The starting design is an antibody Fv that sits against a largely helical surface of plant cytochrome b-c1 complex subunit 7. Its heavy chain (HC) covers the helices, while its light chain (LC) meets an adjoining loop. Every structure and outcome described here is a computational prediction, untested by experiment.

Target sequence: MTSLLKQVALPVFNSLATTYRSVVGAKLAKYGLRFDDLQDPLKDEDVAEALRRLPPDVVVARNCRLRRALDLSCKHEALPKDLLEKQTPELSYLQDVLNEVRAERRERAQLGAPAPYTRIYYD

Starting design: VH: QVQLVQSGAEVKKPGASVKVSCKGSGYSFLVNDIHWVRQAPGQRLEWIGEILLLFNYAKYNQKFKGRVTLTVDISASTAYMELSSLRSEDTAVYYCAREAYLPYHYDPVDIWGQGTLVTVSS VL: DVVMTQSPLSLPVTPGEPASISCRSSQSVVDTRGNNRLNWYLQKPGQSPQLLIYGASNRASGVPDRFSGSGSGTDFTLKISRVEAEDVGVYYCMQDRHSPFTFGQGTKVEIK

Predicted complex (target, then binder):
Amino acid sequence: MTSLLKQVALPVFNSLATTYRSVVGAKLAKYGLRFDDLQDPLKDEDVAEALRRLPPDVVVARNCRLRRALDLSCKHEALPKDLLEKQTPELSYLQDVLNEVRAERRERAQLGAPAPYTRIYYD
Amino acid sequence: QVQLVQSGAEVKKPGASVKVSCKGSGYSFLVNDIHWVRQAPGQRLEWIGEILLLFNYAKYNQKFKGRVTLTVDISASTAYMELSSLRSEDTAVYYCAREAYLPYHYDPVDIWGQGTLVTVSS
Amino acid sequence: DVVMTQSPLSLPVTPGEPASISCRSSQSVVDTRGNNRLNWYLQKPGQSPQLLIYGASNRASGVPDRFSGSGSGTDFTLKISRVEAEDVGVYYCMQDRHSPFTFGQGTKVEIK
């Protein structure tokens, strides 16, 4: 799980990535995943914090999607056609909270290189 | 143009290891899982394993129990197969191959690399 | 392991004639969705394998319609309605239902 989330979280080519995003989205739909499911809390502290802030039932649903997707992928199967067509891989549940977490971190960094007699360490 | 380009031929002694690379180009590397297959001279094709790129998760043919490691570097669009404790019977052409993407169907292996000859000689 | 058995192992053919290759698996290769997980590959001399048929009967993109696949469960057939010179090579069946994935012995098709 860990490497997957890191790799897809690279904002997949921004504007150059329209075709890439469409192809990745189609693959995610075959396994019932969303783009946000690929964000890795083990590699990105901001993601870990964002997930902590989400309602528990949203996090449980995310974990269930990830478990199902791994099982399908290992079996070389996809969701049945009728369920596949209902998938919305682009539907975000994480980005607003993640943006908030990242804005808070940026604000602390902007406030945070005081003179030596006030020790604030940012990393 | 979709293709998989493998590293060059290798000559190894028994007991050594070999690491073969497989670089994908012309397609979205992350979405197509990578398989490794070998063919000893005059023998049938033999599946070594696969790596599920979305999950960075490898499945292996038990015949190679503990001797093979499949890894991937997504940022370089490159998959790797390392085979250790080489024996003379490991002399073969080693192929990487990708799964297709097919809507509403399982994804068969469709595109193969050019192959890498590994020769193990005493 | 699922044993894949092809017949014949050598198939000399006159151009323009039909050819037929049989493949049997030691276990059913039908998945939970009802797909026959049986694929056919052609390895032309000096080349990598290329996919001809997937799911027992579906032609891969760019494969001529003279190639057809049939069968289900454990018994499968690849047919070439009229063999052409570019069809020479070794044909493999392959199952991807059960780990490890396994190939048949190959059928060498050559022009007599």
């Amino acid at each position: 799980m860990t490497s997957l989330l890191k790799q897809v979280a690279l904002p997949v080519f921004n504007s150059l990535a329209t075709t890439y995003r469409s192809v990745v989205g189609a693959k995610l739909a075959k396994y019932g995943l969303r783009f946000d499911d690929l964000q890795d809390p083990l590699k990105d502290e901001d993601v870990a914090e964002a997930l902590r802030r989400l309602p528990p039932d949203v996090v449980v649903a995310r974990n269930c999607r990830l478990r199902r997707a791994l099982d399908l992928s290992c079996k070389h199967e996809a969701l049945p056609k009728d369920l596949l067509e209902k998938q919305t891989p682009e539907l975000s549940y994480l980005q607003d909270v993640l943006n908030e977490v990242r804005a808070e971190r940026r604000e602390r960094a902007q406030l945070g290189a005081p003179a030596p007699y006030t020790r604030i360490y940012y990393d | 143009q979709v293709q998989l380009v493998q590293s060059g031929a290798e000559v190894k002694k028994p007991g050594a290891s070999v690491k073969v690379s497989c670089k994908g180009s012309g397609y979205s590397f992350l979405v197509n899982d990578i398989h490794w297959v070998r063919q000893a001279p005059g023998q049938r094709l033999e599946w070594i394993g696969e790596i599920l790129l979305l999950f960075n998760y490898a499945k292996y043919n038990q015949k190679f129990k503990g001797r093979v490691t499949l890894t991937v570097d997504i940022s370089a669009s490159t998959a790797y197969m390392e085979l250790s404790s080489l024996r003379s019977e490991d002399t073969a052409v080693y192929y990487c191959a990708r799964e297709a993407y097919l809507p509403y169907h399982y994804d068969p292996v469709d595109i193969w690399g050019q192959g890498t000859l590994v020769t193990v000689s005493s | 392991d699922v044993v894949m058995t092809q017949s014949p192992l050598s198939l000399p053919v006159t151009p323009g004639e039909p050819a037929s290759i049989s493949c049997r698996s030691s276990q059913s290769v039908v998945d939970t969705r009802g797909n026959n997980r049986l694929n056919w590959y052609l390895q032309k001399p000096g080349q990598s394998p290329q996919l001809l048929i997937y799911g027992a009967s579906n032609r891969a993109s760019g494969v001529p319609d003279r190639f057809s696949g049939s069968g289900s469960g454990t018994d499968f057939t690849l047919k070439i309605s009229r063999v052409e010179a570019e069809d020479v090579g070794v044909y493999y069946c392959m199952q991807d239902r059960h780990s490890p994935f396994t190939f048949g012995q190959g059928t060498k098709v050559e022009i007599k």

Binder residues carry HC or LC and are numbered sequentially along each chain; residues without a prefix belong to the target. CDR-H1 lies along the helix bearing Tyr20, Val23 and Val24, CDR-H2 rests on the stretch from Ala69 to Cys74, and CDR-H3 meets Lys27 and Lys30. Both chains gather around His76. Each variant is made from, and compared with, the best design so far, called the template.

What does HC Leu102Ser do in CDR-H3? Predicted binding is about the same, and the template stays. The leucine hydrogen-bonds to Lys30 through its backbone, whereas the serine only grazes that residue. Nearby, HC Tyr101 gains a hydrogen bond to the Lys27 backbone and HC Asp107 loses its salt bridge to Lys27, so gains and losses may cancel.

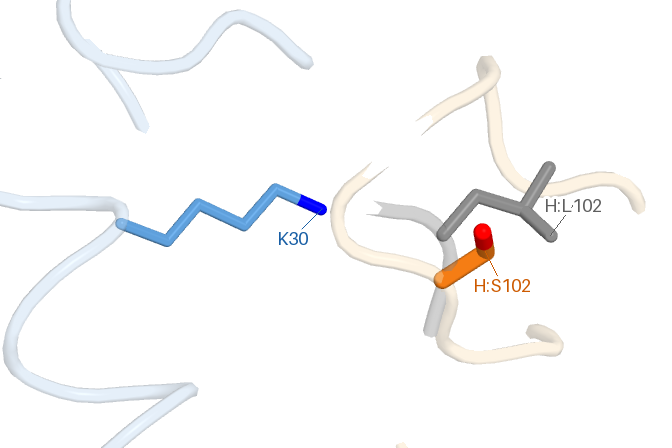
HC Leu102Ser beside Lys30, with the old side chain gray, the new one orange and the target blue. Here and below, any dashes link polar atoms that lie close in one sampled model; the description keeps to bonds found in a majority of the models.

How does HC Leu53Ile fare together with LC Arg33Ala? The variant is about as likely to bind, by the model, and is set aside. HC position 53, in CDR-H2, has no lasting contact with either side chain. In CDR-L1, alanine gives up the arginine's hydrogen bond to the Ala78 backbone and its contact with Pro80, which suggests that these contribute little.

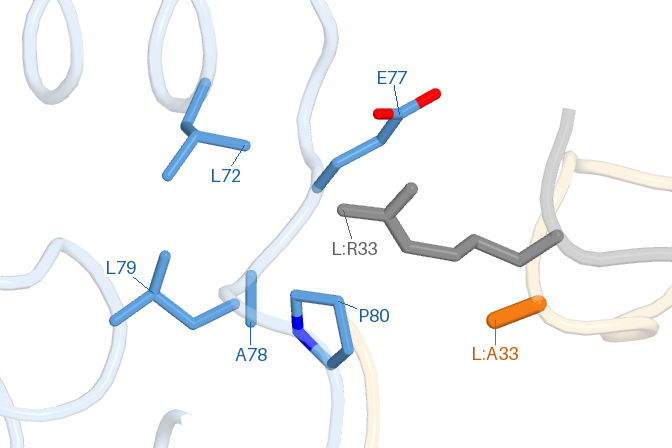
LC Arg33Ala near Glu77, Ala78, Leu79 and Pro80.

What follows from pairing HC Tyr101Gly with LC Phe101Ile? Predicted binding hardly moves, so neither mutation is kept. The CDR-H3 tyrosine lies against Ala26, Lys27 and Lys30, and the CDR-L3 phenylalanine against His76; neither replacement holds a steady contact. Backbone hydrogen bonds from CDR-H3 to Lys30 also disappear. The contacts do not explain why so much loss is tolerated.

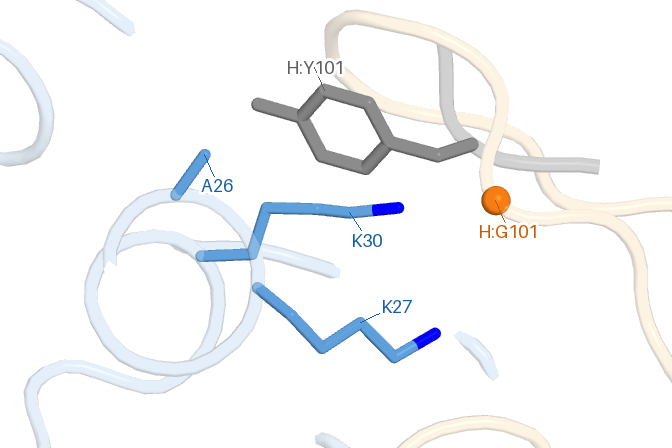
HC Tyr101Gly beside Ala26, Lys27 and Lys30.

Does LC Thr32Asn make a difference in CDR-L1? It gives a comparable predicted binder, and the threonine stays. Both small polar side chains donate a hydrogen bond to Glu77, so asparagine plausibly does the same job.

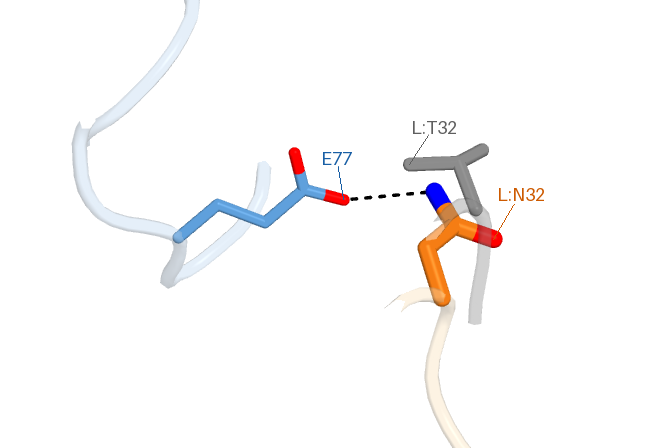
LC Thr32Asn next to Glu77.

And HC Leu52Thr, in CDR-H2? This variant is predicted to bind about as tightly as the template, which is retained. Leucine rests against Ser73 and Cys74, while the shorter, more polar threonine just brushes Ser73. That patch of packing seems to add little.

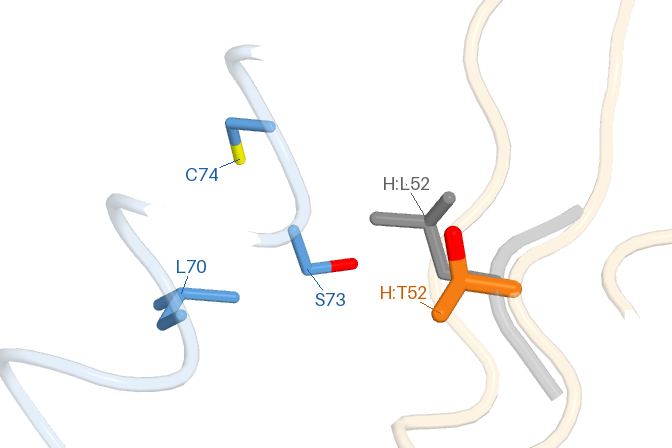
HC Leu52Thr facing Leu70, Ser73 and Cys74.

What happens with HC Ser28Ile in CDR-H1? The variant is a better predicted binder and becomes the template. Serine touches Tyr20, and isoleucine keeps that contact while also reaching Val23, a helical turn further along. A larger, branched hydrocarbon probably suits this aromatic and aliphatic patch better than a small hydroxyl group, shielding more of it from water.

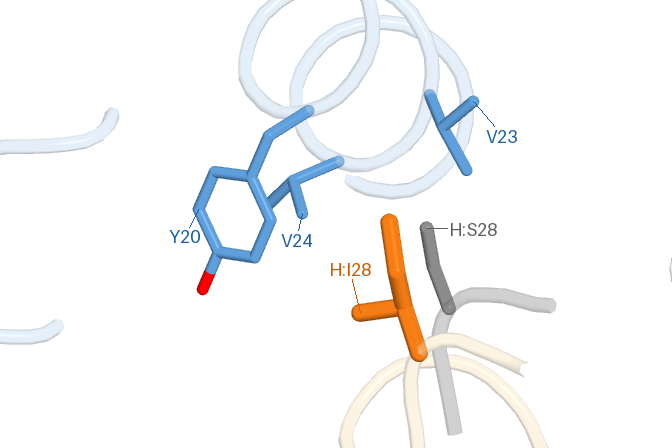
HC Ser28Ile beside Tyr20, Val23 and Val24.

How do HC Ile28Tyr and HC Phe55Arg perform together? The variant is far less likely to bind, by the model, and is dropped. In the template, the isoleucine covers Tyr20 and Val23, and the CDR-H2 phenylalanine lies on Ala69, Leu70 and Ser73. The variant cannot be placed reliably on the target, so its contacts are unknown. Extra bulk at the first site, charge at the second, or both could be responsible.

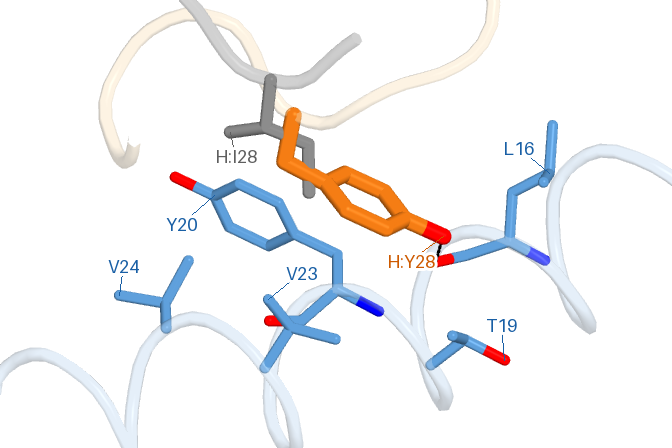
HC Ile28Tyr with Leu16, Thr19, Tyr20, Val23 and Val24.

What is the effect of HC Tyr57Val in CDR-H2? Predicted binding is essentially unchanged, and the tyrosine remains. Its ring lies against Leu70 and Cys74, whereas valine only skims Leu70. A large aromatic side chain appears dispensable here.

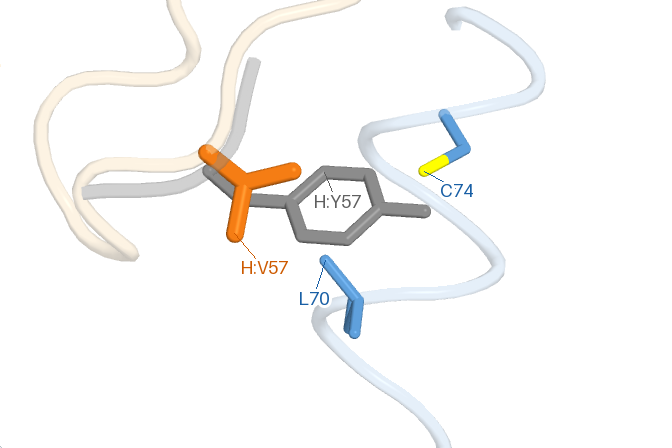
HC Tyr57Val near Leu70 and Cys74.

Does HC Val109Ile matter in CDR-H3? By the model, the variant is about as likely to bind as before, and it is not carried forward. Neither residue makes a stable contact with the target, so the extra carbon presumably has nothing to offer the interface.

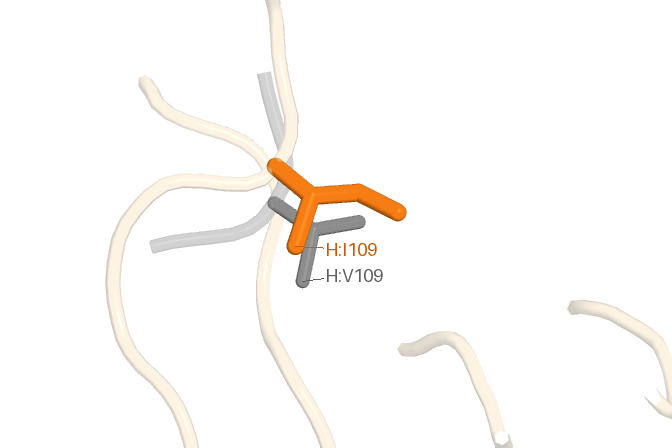
HC Val109Ile, with no target residue close enough to show.

What comes of HC Phe55Gly in CDR-H2? It makes a far poorer predicted binder, and the template stands. Glycine removes the ring that covers Ala69, Leu70 and Ser73, and no trustworthy bound arrangement emerges. Since this mutation comes alone, the phenylalanine looks like a hydrophobic anchor, although glycine may also loosen the loop.

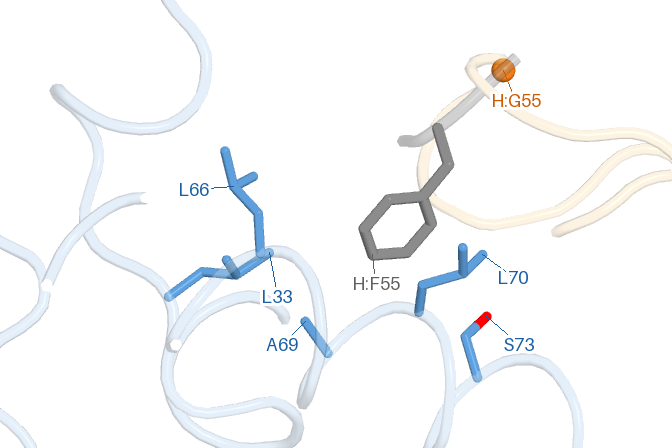
HC Phe55Gly laid onto the template's pose, among Leu33, Leu66, Ala69, Leu70 and Ser73.

How does HC Asp33Asn turn out in CDR-H1? The variant is predicted to bind more weakly, so the aspartate stays. Aspartate scarcely reaches Ser73, while asparagine forms a hydrogen bond with it, a gain that does not account for the result. One possibility is that the negative charge is useful near a target helix carrying lysines.

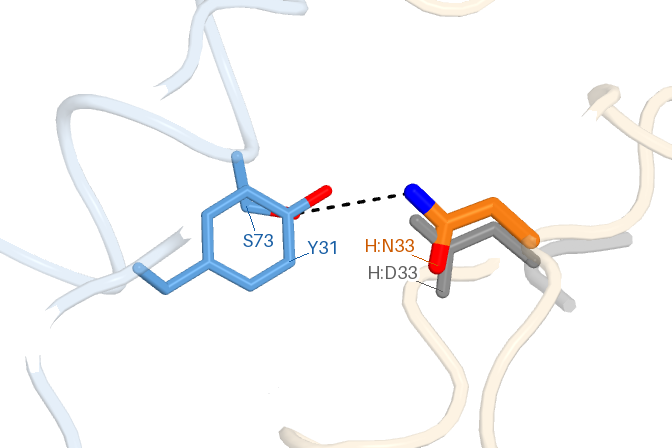
HC Asp33Asn beside Tyr31 and Ser73.

What does HC Leu102Ser do now that the template carries HC Ile28? This time the variant is predicted to bind more tightly, and it becomes the template. Serine preserves the leucine's backbone hydrogen bond to Lys30. HC Tyr101 gains a bond to the Lys27 backbone, while the links from HC His105 to Lys30, HC Asp107 to Lys27 and LC Arg33 to Ala78 are lost. Some of the same shifts accompany the earlier, neutral result, so the contacts give no clear explanation; the benefit may depend on the surrounding sequence.

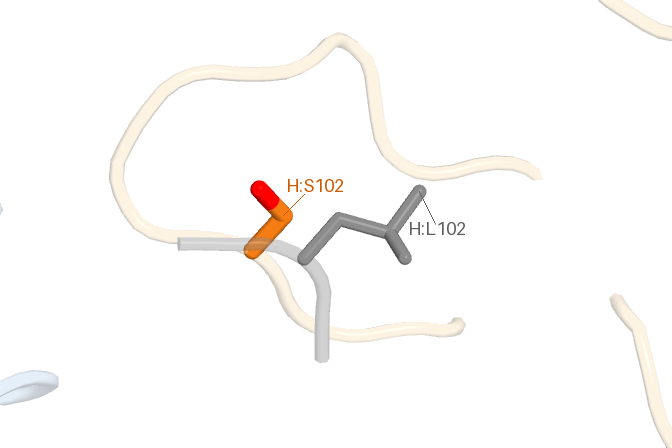
HC Leu102Ser, with no target residue near enough to be drawn.

Where does HC Glu50Thr, in CDR-H2, lead? It yields a poorer predicted binder and is not kept. Glutamate hydrogen-bonds to His76, whereas the shorter threonine makes no consistent contact. LC Arg37 picks up contacts with His76, apparently without compensating, and contacts with Val24 and Ala26 lapse elsewhere. The histidine likely favors a carboxylate with enough reach to meet it.

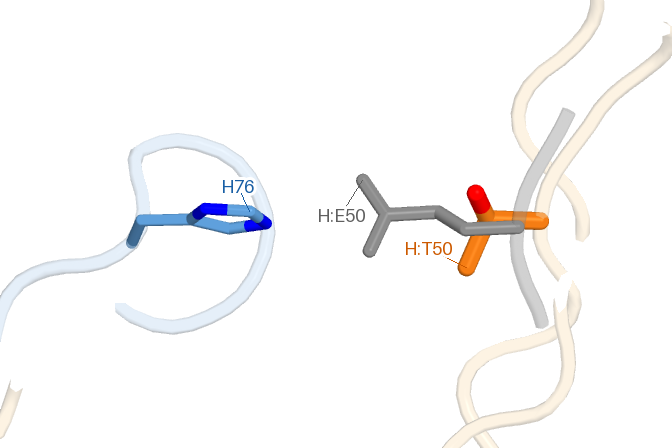
HC Glu50Thr next to His76.

What about HC Phe55Arg alone? The variant is predicted to bind far more weakly, and the phenylalanine is retained. In this template the ring nestles among Leu33, Ala69, Leu70 and Ser73. Arginine still touches Ala69 and Leu70, and it reaches Leu66 and bonds to its backbone, but it leaves Leu33 and Ser73. Placing a charge in this mostly nonpolar site probably costs more than a hydrogen bond repays. Together with the glycine result, this points to a need for hydrophobic bulk, and it means HC Ile28Tyr cannot be judged from the earlier pair.

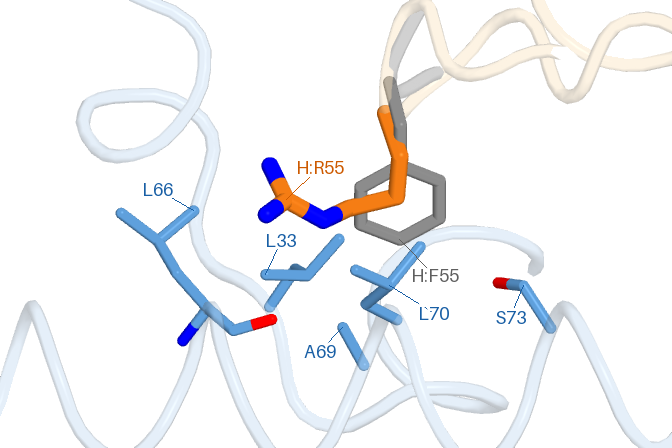
HC Phe55Arg among Leu33, Leu66, Ala69, Leu70 and Ser73.

How does CDR-H1 respond to HC Val31Tyr with HC His35Gln? The variant is much less likely to bind, by the model, and both mutations are discarded. Tyrosine keeps the valine's contacts with Val23 and Lys27 but loses Val24. Glutamine, like the histidine it replaces, hardly meets His76, yet HC Glu99 loses its hydrogen bond to that residue. A new salt bridge from HC Asp33 to Lys27 and a restored bond from LC Arg33 to Ala78 evidently do not compensate. Crowding at the helix or disturbance around His76 could be the cause, and neither mutation can be singled out.

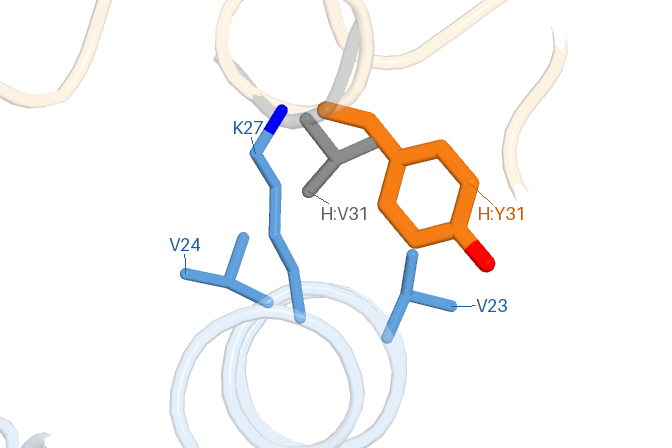
HC Val31Tyr beside Val23, Val24 and Lys27.

What results from HC Tyr101Phe combined with LC Asn36Ser? The variant is a better predicted binder and takes over as the template. In CDR-H3, phenylalanine gives up the tyrosine's hydrogen bonds to the Ala26 and Lys27 backbone, keeps its packing against Lys27 and Lys30, and now leans on Ala26. A plain ring may suit the alanine and the hydrocarbon stems of the lysines. LC position 36, in CDR-L1, has no steady contact before or after, but could act indirectly, so the credit belongs to the pair.

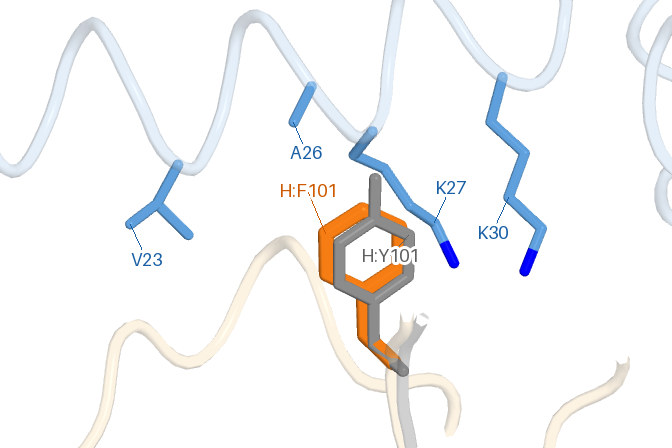
HC Tyr101Phe with Val23, Ala26, Lys27 and Lys30.

This last template is the best design overall, carrying HC Ser28Ile, HC Tyr101Phe, HC Leu102Ser and LC Asn36Ser. It is a far better predicted binder than the starting design, and its interface is modelled with moderate confidence.

Final design: VH: QVQLVQSGAEVKKPGASVKVSCKGSGYIFLVNDIHWVRQAPGQRLEWIGEILLLFNYAKYNQKFKGRVTLTVDISASTAYMELSSLRSEDTAVYYCAREAFSPYHYDPVDIWGQGTLVTVSS VL: DVVMTQSPLSLPVTPGEPASISCRSSQSVVDTRGNSRLNWYLQKPGQSPQLLIYGASNRASGVPDRFSGSGSGTDFTLKISRVEAEDVGVYYCMQDRHSPFTFGQGTKVEIK

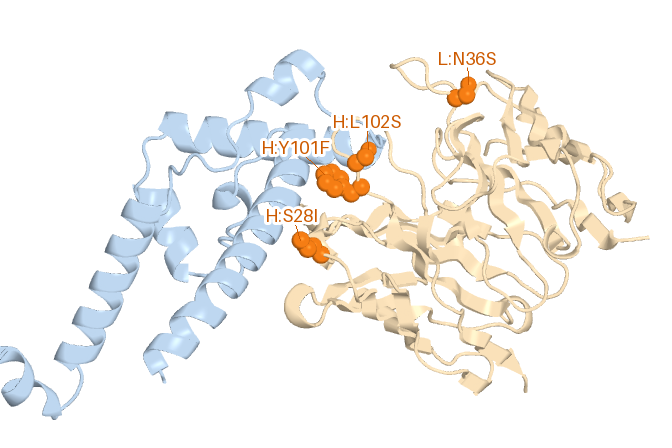
The whole final complex, with the target pale blue, the binder pale orange and the side chains that differ from the start as orange spheres.

Against this target, the predictions favor nonpolar side chains on the helices and polar partners for His76. The clearest preference is for a hydrophobic ring at HC position 55, among Leu33, Ala69, Leu70 and Ser73. They also favor isoleucine over serine at HC 28, against Tyr20 and Val23, glutamate at HC 50 to reach His76, and aspartate at HC 33. Support is less direct for a compact valine at HC 31, histidine at HC 35, the bond from HC Glu99 to His76, and HC Phe101 paired with LC Ser36, while HC Ser102 helps only in the design that already has HC Ile28. HC 52, HC 57, LC 32 and LC 33 tolerate the replacements tried.

The changes to avoid are glycine or arginine at HC 55, loss of the acid at HC 33 or HC 50, and HC Tyr31 combined with HC Gln35. An added hydrogen bond is, on its own, a poor guide to tighter predicted binding here.